The target is a YkgJ family cysteine cluster protein from a candidate division KSB1 bacterium, possibly a single domain of it. The site spans a helix with exposed tryptophan and leucine side chains, along with neighbouring cysteine-rich stretches and loops.

Target sequence: MADEFYKDGLRFQCQPNCGACCSQKGDVFVNGEEVHRLATFLRMPTPQFRKRYLRRVHSKYSLLDNQAGGCIFLGNDLKCTVYEARPDQCRSYPFWPHILVSQLAWDWESLKCPGIGQGNIISAKDIKKRSEPAPG

The starting design, our first baseline, is an 81-residue minibinder with three helices: NKFSREQLYLFVYMFKKELRKNLKEDLKERKRFAKKAGKSDEEIEAALRRMFRIYDKMMNGYSDEELAEFYIDRMEFERRR

In silico complex, binder last:
């Protein structure tokens, strides 16, 4: 049964200079492939990237926060400085399971993210696809 | 999974208190962002009206159980981070 609150789709379009997803308190978990992709994008060796930009969170690694509590890669212009190489977690925002759990959770997130409610309707099928982890 | 009557009252009260506390600042931030993004006065006003509607829906459009469940789930999620 297609009983998700989003069965008729949801509107979302990332807004320029938003910074909302990068300003949220929370971990941005990265795997080895994503670390390599980011290090390559910044033209630095992977060990240097790990030392400079990661912190350990239990059995996983997260990007560091800046001094204001947002992501270390949130620039002063409220743009992500590594946007093209950003982790899959960032690529899927706001279609995360805990945001997609209910209309109320989605409405709550819309108070933080001005892109929610903007743009064309994204179908329930595409929303489910975006909410799933990358293959492998 | 059902809350006691006391838990429902408390969690709904706490959540709505948080909503009332956050409203003014959230409107200021949404307006600041819209201006920085070059939105027209009409677009800015529309964005603020949408935010007001969402706040009203949270205050009046959900059951106490939905509100309490969300409040606790969000608190637990934020605590784990």
């Amino acid at each position: 049964m297609a009983d998700e609150f989003y069965k008729d789709g949801l509107r979302f379009q990332c807004q320029p200079n938003c910074g909302a997803c990068c300003s949220q308190k929370g971990d941005v978990f990265v795997n080895g492939e994503e670390v390599h992709r980011l290090a390559t994008f910044l033209r630095m060796p992977t060990p240097q990237f790990r030392k400079r930009y990661l912190r350990r969170v239990h059995s996983k690694y997260s990007l560091l926060d800046n001094q204001a509590g947002g992501c270390i890669f949130l620039g002063n212009d409220l743009k992500c400085t590594v946007y093209e190489a950003r982790p899959d977690q960032c690529r899927s925002y706001p279609f995360w399971p805990h945001i997609l759990v209910s209309q109320l959770a989605w409405d709550w997130e819309s108070l933080k993210c001005p892109g929610i409610g903007q743009g064309n309707i994204i179908s329930a099928k595409d929303i489910k696809k975006r909410s799933e982890p990358a293959p492998g | 999974n059902k809350f006691s009557r006391e838990q429902l009252y408390l969690f709904v009260y706490m959540f709505k208190k948080e909503l009332r506390k956050n409203l003014k600042e959230d409107l200021k931030e949404r307006k600041r962002f819209a201006k920085k993004a070059g939105k027209s006065d009409e677009e800015i006003e529309a964005a603020l009206r949408r935010m007001f509607r969402i706040y009203d829906k949270m205050m009046n459009g959900y059951s106490d159980e939905e509100l309490a469940e969300f409040y606790i789930d969000r608190m637990e999620f934020e605590r784990r981070r």

All structures here come from models, and every effect on binding is predicted from those modelled interfaces, not measured.

What do L19R, D26E and Y55F do together? The binder's L19 rests on target W108 and Y55 on target L111, while D26 has no lasting contact. Predicted affinity stays about level, and the baseline stands. R19 reaches both W108 and L111, E26 meets L111, and F55 lets go, so the new contacts may offset the lost one.

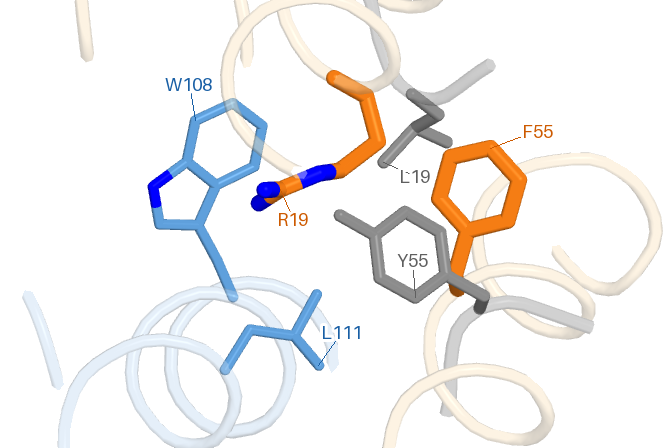
L19R and Y55F near target W108 and L111, with old side chains gray, new ones orange and target residues blue. Only one of the repeated predictions is pictured each time, with dashes for its possible hydrogen bonds; the text follows the consensus of the predictions, so the two can differ.

How about F33L with R81Q? Binder F33 lies against target N17, C18 and P114, and R81 against target G26. The modelled interface is much the same. L33 moves to target L78 and Q81 disengages, suggesting that neither original contact is essential in this design.

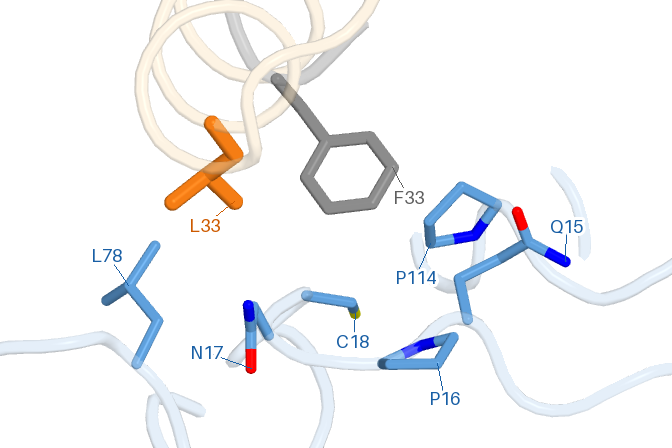
F33L among target N17, C18, L78 and P114.

What follows from K57N and L67F? The binder's K57 forms a salt bridge with target D107, and L67 grazes target L104. The modelled interaction gets weaker. F67 settles onto L104, but the short, neutral N57 hardly reaches D107. Losing the charge pair is a plausible cause, though F67 could share the blame.

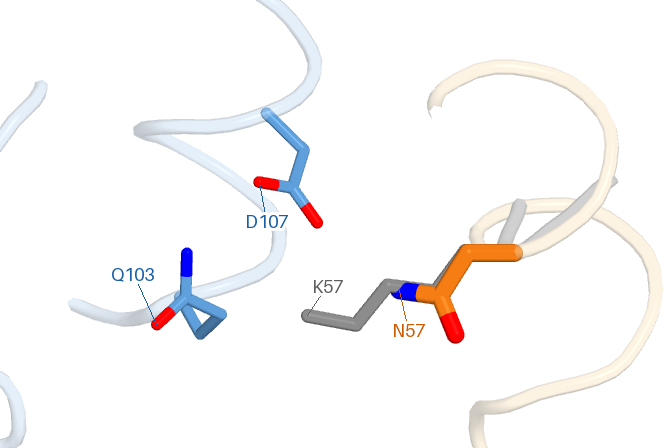
K57N beside target Q103 and D107.

What if F33L comes with I54R? Binder F33 touches target N17, C18 and P114, while I54 covers target D107 and L111. Predicted affinity barely moves. The binder shifts, L33 meets target L78, and R54 hydrogen-bonds to the target backbone at S110, C113, P114 and I116. Binder R30 loses its hold on S110 and P114, so one arginine seems to take over from another.

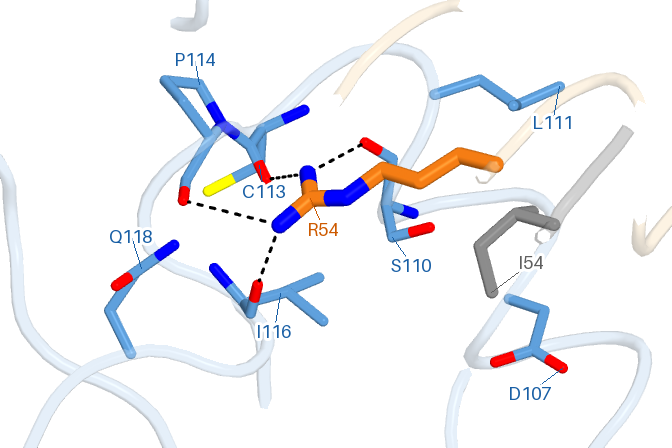
I54R with target D107, S110, L111, C113, P114 and I116.

Next, what comes of F15W, R50Q and R81N? In the baseline, F15 sits on target W108, R50 brushes target Q118, and R81 touches target G26. The modelled interface deteriorates. W15 still meets W108, while Q50 and N81 make no stable contact. Other replacements at 50 and 81 are tolerated in this design, which points tentatively to the bulkier ring at 15.

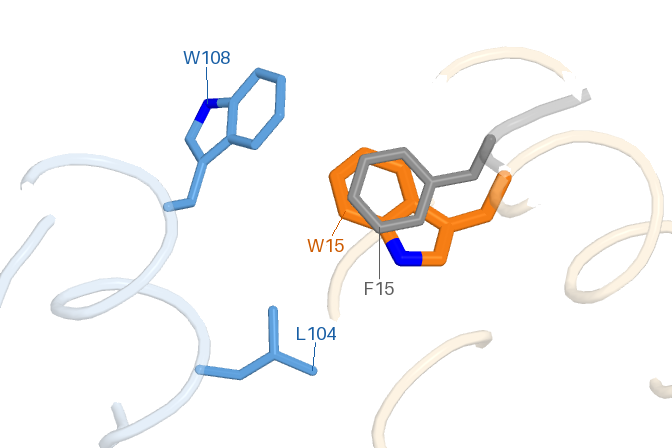
F15W next to target L104 and W108.

Where do F33Y and K36R lead? Binder F33 contacts target N17, C18 and P114, and K36 only skims target N76 and L78. The modelled interaction is about as strong as before. Y33 keeps just C18 and R36 leans on L78, apparently an even trade.

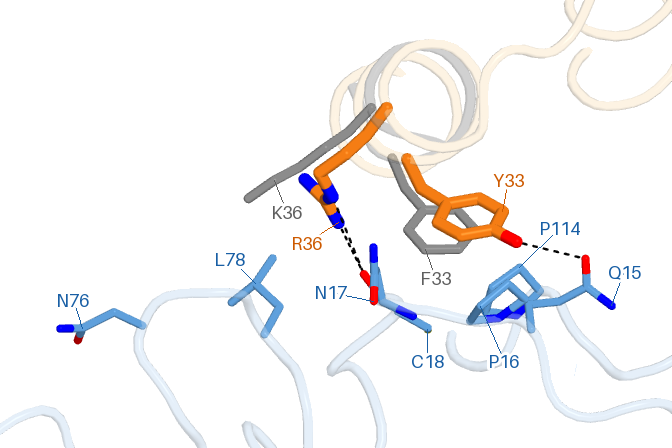
F33Y and K36R near target C18, N76, L78 and P114.

What is the effect of Y9A, F33I and F70Y? Binder Y9 has no regular partner, F33 touches target N17, C18 and P114, and F70 spans target L104, A105 and W108. Predicted affinity is essentially unchanged. A9 stays out of contact, I33 retains C18 and P114, and Y70 keeps the old ring's partners, suggesting room for a hydroxyl there.

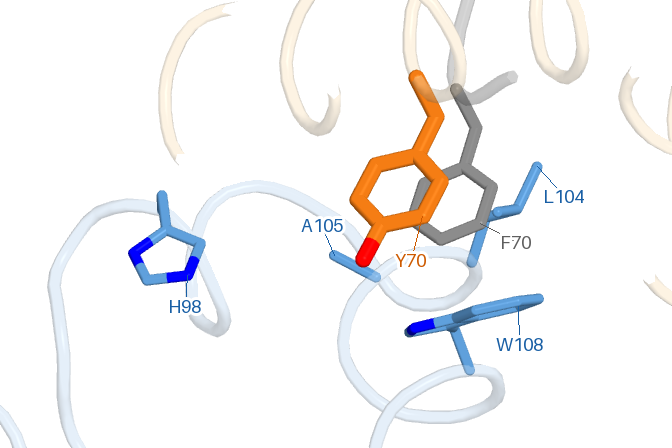
F70Y against target L104, A105 and W108.

How does the design respond to F15Y and E18I? Its F15 presses on target W108, which E18 barely reaches. Predicted affinity falls sharply, and the model cannot place the binder with confidence. A hydroxyl at 15 might be awkward in a nonpolar contact, but there are no reliable new contacts to test that idea or separate it from E18I.

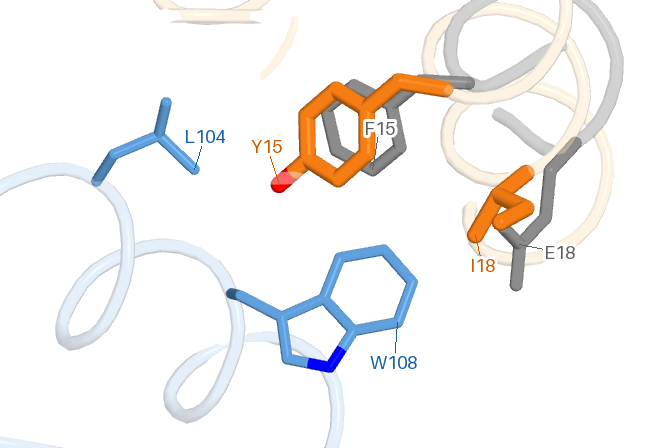
F15Y and E18I near target L104 and W108, with the variant laid onto the earlier design's pose.

What about F33N and R50S? Binder F33 lies on target N17, C18 and P114, and R50 just reaches target Q118. The modelled interface holds steady. N33 touches target L78, while S50 has no consistent partner. With even a small polar residue accepted, position 33 looks permissive.

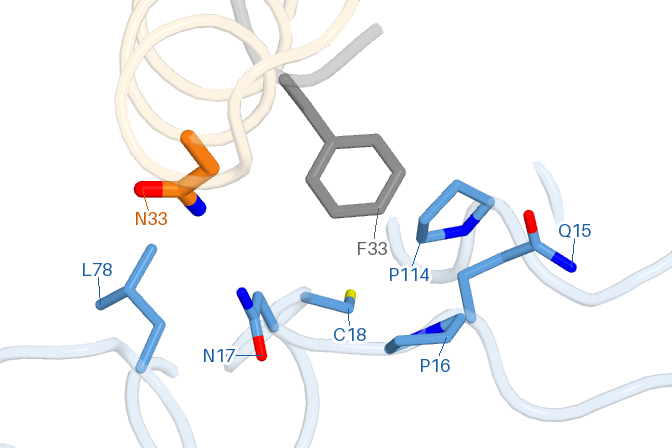
F33N among target N17, C18, L78 and P114.

How do I54N, E66Y and F77L fare? Binder I54 covers target D107 and L111, E66 grazes target L104, and F77 rests on target H98. The modelled interaction gets much weaker. Y66 gains L104, but L77 leaves H98 and N54 scarcely meets the target. Binder M51 also loses L111, and R30 its backbone hydrogen bonds. Asparagine may offer neither isoleucine's nonpolar surface nor arginine's reach, although this step does not isolate it.

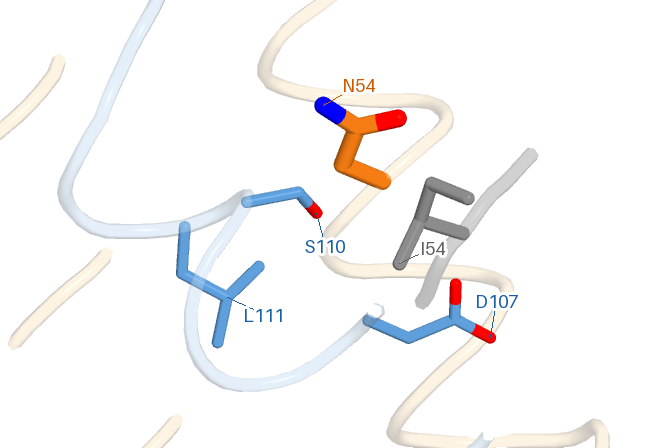
I54N beside target D107, S110 and L111.

What happens with F15L, M58G and F77L? Binder F15 touches target W108, M58 stretches across target D107, W108 and L111, and F77 meets target H98. Predicted affinity falls. Both leucines keep their predecessors' partners, whereas G58 loses contact. Glycine probably leaves a gap and may loosen the helix, though the smaller side chains at 15 and 77 could also matter.

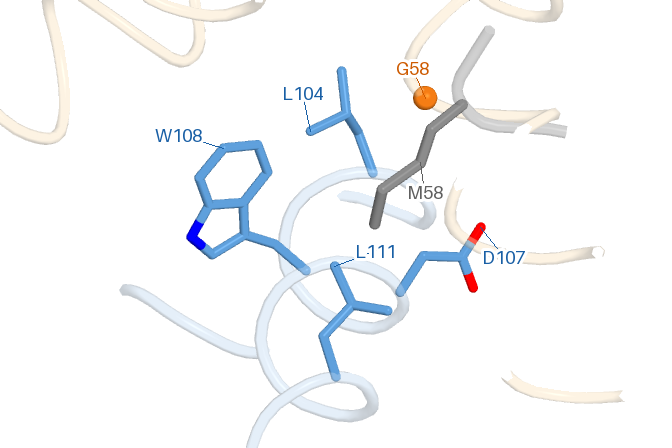
M58G facing target L104, D107, W108 and L111.

What does pairing L67F with F70L do? The binder's L67 brushes target L104, while F70 covers target L104, A105 and W108. The modelled interface deteriorates. F67 engages L104, but L70 no longer reaches W108. The missing ring contact is a reasonable explanation, yet L67F has now appeared in two weaker variants and remains a suspect too.

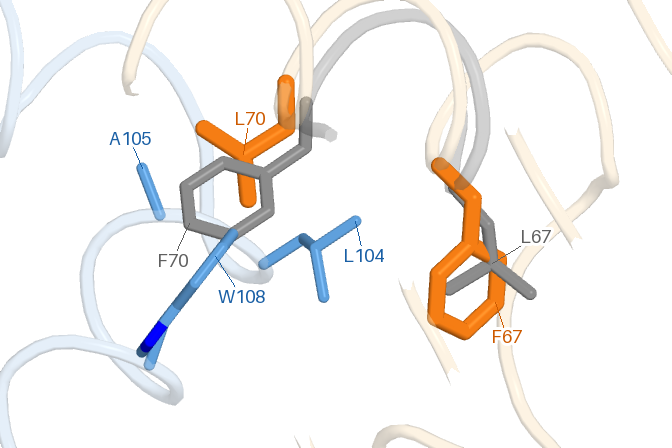
F70L and L67F near target L104, A105 and W108.

And R30Y, K57I and Y62F? Binder R30 touches target P114 and hydrogen-bonds to the backbone of target S110 and L111. K57 pairs with target D107. Y62 lies on target Q103 and L104, hydrogen-bonding to D107 and the L104 backbone. Predicted affinity falls steeply, with no dependable placement for the binder. Each substitution removes or replaces a polar anchoring group, so the loss could be cumulative.

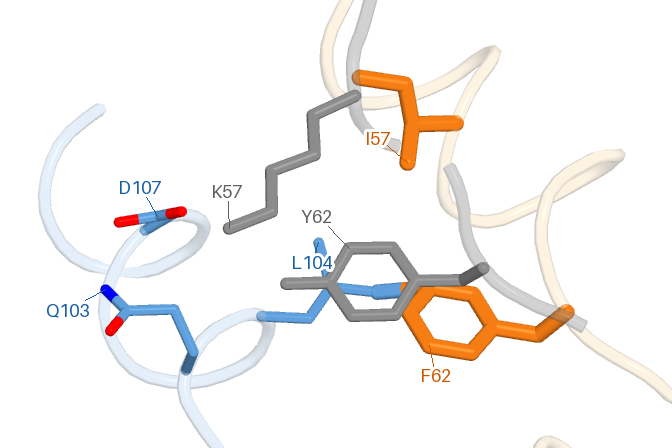
Y62F and K57I near target Q103, L104 and D107.

What results from F15E, Y62L and F70L? These binder aromatics all face the same target helix, with F15 on W108, Y62 on Q103, L104 and D107, and F70 on L104, A105 and W108. The modelled interaction gets far weaker, and the binding arrangement becomes uncertain. Removing the rings and Y62's hydroxyl while putting a charge beside W108 probably asks too much, but the individual costs are unknown.

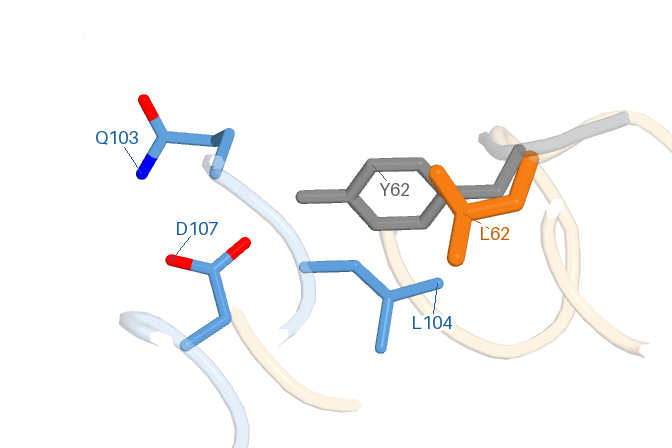
Y62L near target Q103, L104 and D107, with the variant laid onto the earlier design's pose.

What do D26W and F77H bring? Binder D26 lacks a stable partner, and F77 rests on target H98. Predicted affinity rises, and both substitutions enter the baseline. W26 spreads over target W108, L111 and K112, H77 keeps H98, and binder F33 picks up target G19 and S23. The broad indole ring plausibly buries more nonpolar surface, though H77 may contribute as well.

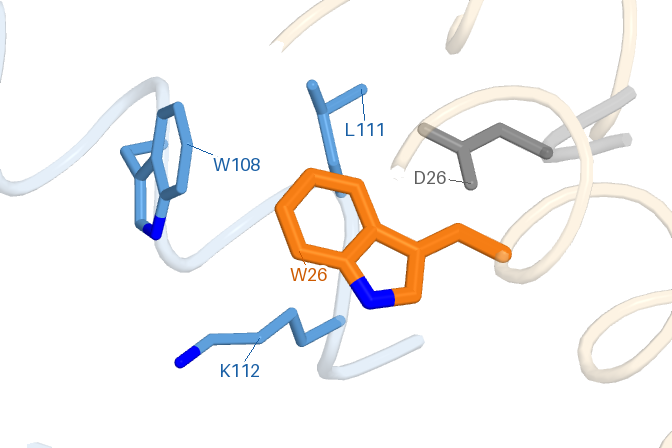
D26W against target W108, L111 and K112.

How does this baseline take F70Y, R74L and R80L? Its F70 covers target L104, A105 and W108, R74 touches W108, and R80 has no lasting contact. The modelled interface improves, and all three substitutions are carried forward. Y70 and L74 preserve the old contacts, while L80 nestles against target F29, Q89 and W96. Nearby, binder E78 meets F29, and R79 forms a backbone-to-backbone hydrogen bond with target D27. A leucine among aromatics may help dock the tail, although the credit belongs to the set.

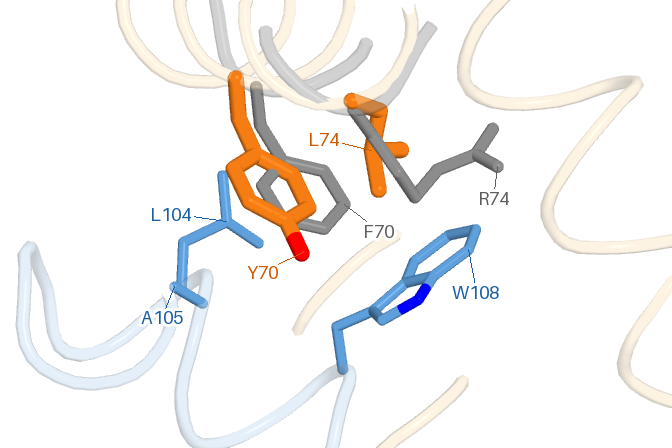
F70Y and R74L beside target L104, A105 and W108.

What changes with L23F, E29Q and E78G? Binder L23 skims target L111, E29 hydrogen-bonds to target S23 and Q24, and E78 touches target F29. Predicted affinity is about the same, so the baseline stays. F23 engages L111, Q29 keeps only the Q24 bond, and G78 loses contact. Small gains and losses may cancel.

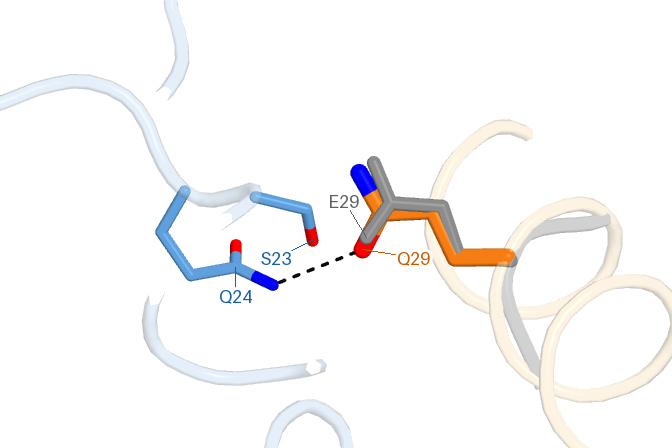
E29Q next to target S23 and Q24.

What is the result of K57E, L74P and R81K? Binder K57 pairs with target D107, and L74 rests on target W108. R81 is by now deeply engaged, with a salt bridge to target D65 and hydrogen bonds to the target backbone at Q24, G26, D27 and G69. The modelled interface deteriorates badly. The binder shifts, and none of the new residues holds a contact. Any of them could be responsible, since glutamate would repel D107, proline disrupts helices, and lysine cannot reproduce arginine's fan of hydrogen bonds.

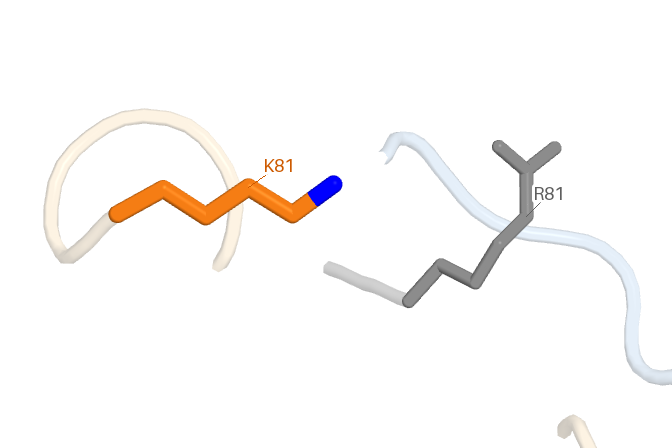
R81K, with the old binder laid onto the new pose and no target residue close enough to be drawn.

Where do W26D and E66I leave the design? Binder W26 covers target W108, L111 and K112 and hydrogen-bonds to target Q24, while E66 grazes target L104. The modelled interaction shows little change, and the baseline is kept. D26 touches L111 and forms a salt bridge with K112, I66 meets L104, and binder N22 gains W108 and K112. These contacts may compensate for the ring, so tryptophan at 26 appears dispensable in this setting.

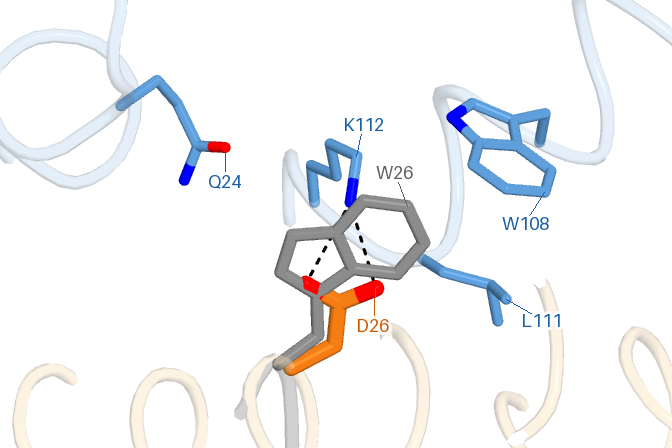
W26D near target Q24, W108, L111 and K112.

The best design overall carries D26W, F70Y, R74L, F77H and R80L. Its predicted affinity is far above the start's, and its interface is modelled with confidence: NKFSREQLYLFVYMFKKELRKNLKEWLKERKRFAKKAGKSDEEIEAALRRMFRIYDKMMNGYSDEELAEYYIDLMEHERLR

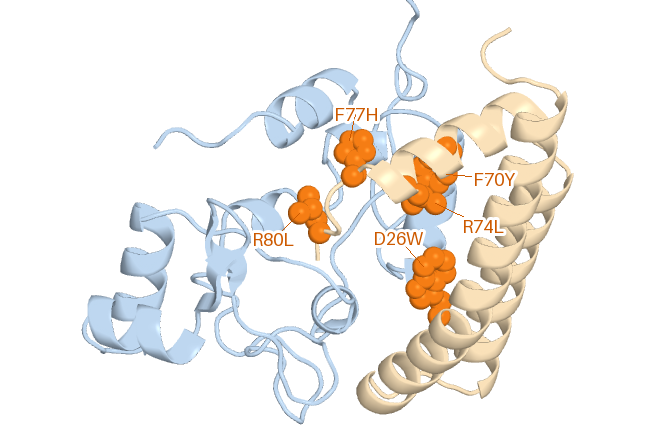
The whole final complex, with the target pale blue, the binder pale orange and side chains that differ from the start as orange spheres.

For this target, the predictions favor nonpolar coverage of its L104, W108 and L111. On the binder, that means phenylalanine at 15, an aromatic ring at 70, and substantial side chains at 54 and 58. They also favor polar anchors around that patch, with binder R30 bonding to the target backbone and K57 and Y62 addressing target D107. The binder's tail adds a second foothold, with L80 against target F29 and W96, and R81 reaching target D65 and the surrounding loop backbones. Binder position 33 accepts varied chemistry, and 26 can use a large ring or, in the right company, an aspartate.

The predictions argue against replacing F15, stripping the polar anchors, placing an acid opposite target D107, shrinking 54, 58 or 70, putting phenylalanine at 67, or introducing glycine at 58 or proline at 74. Because every step combines substitutions, each of these preferences is an inference from the pattern as a whole.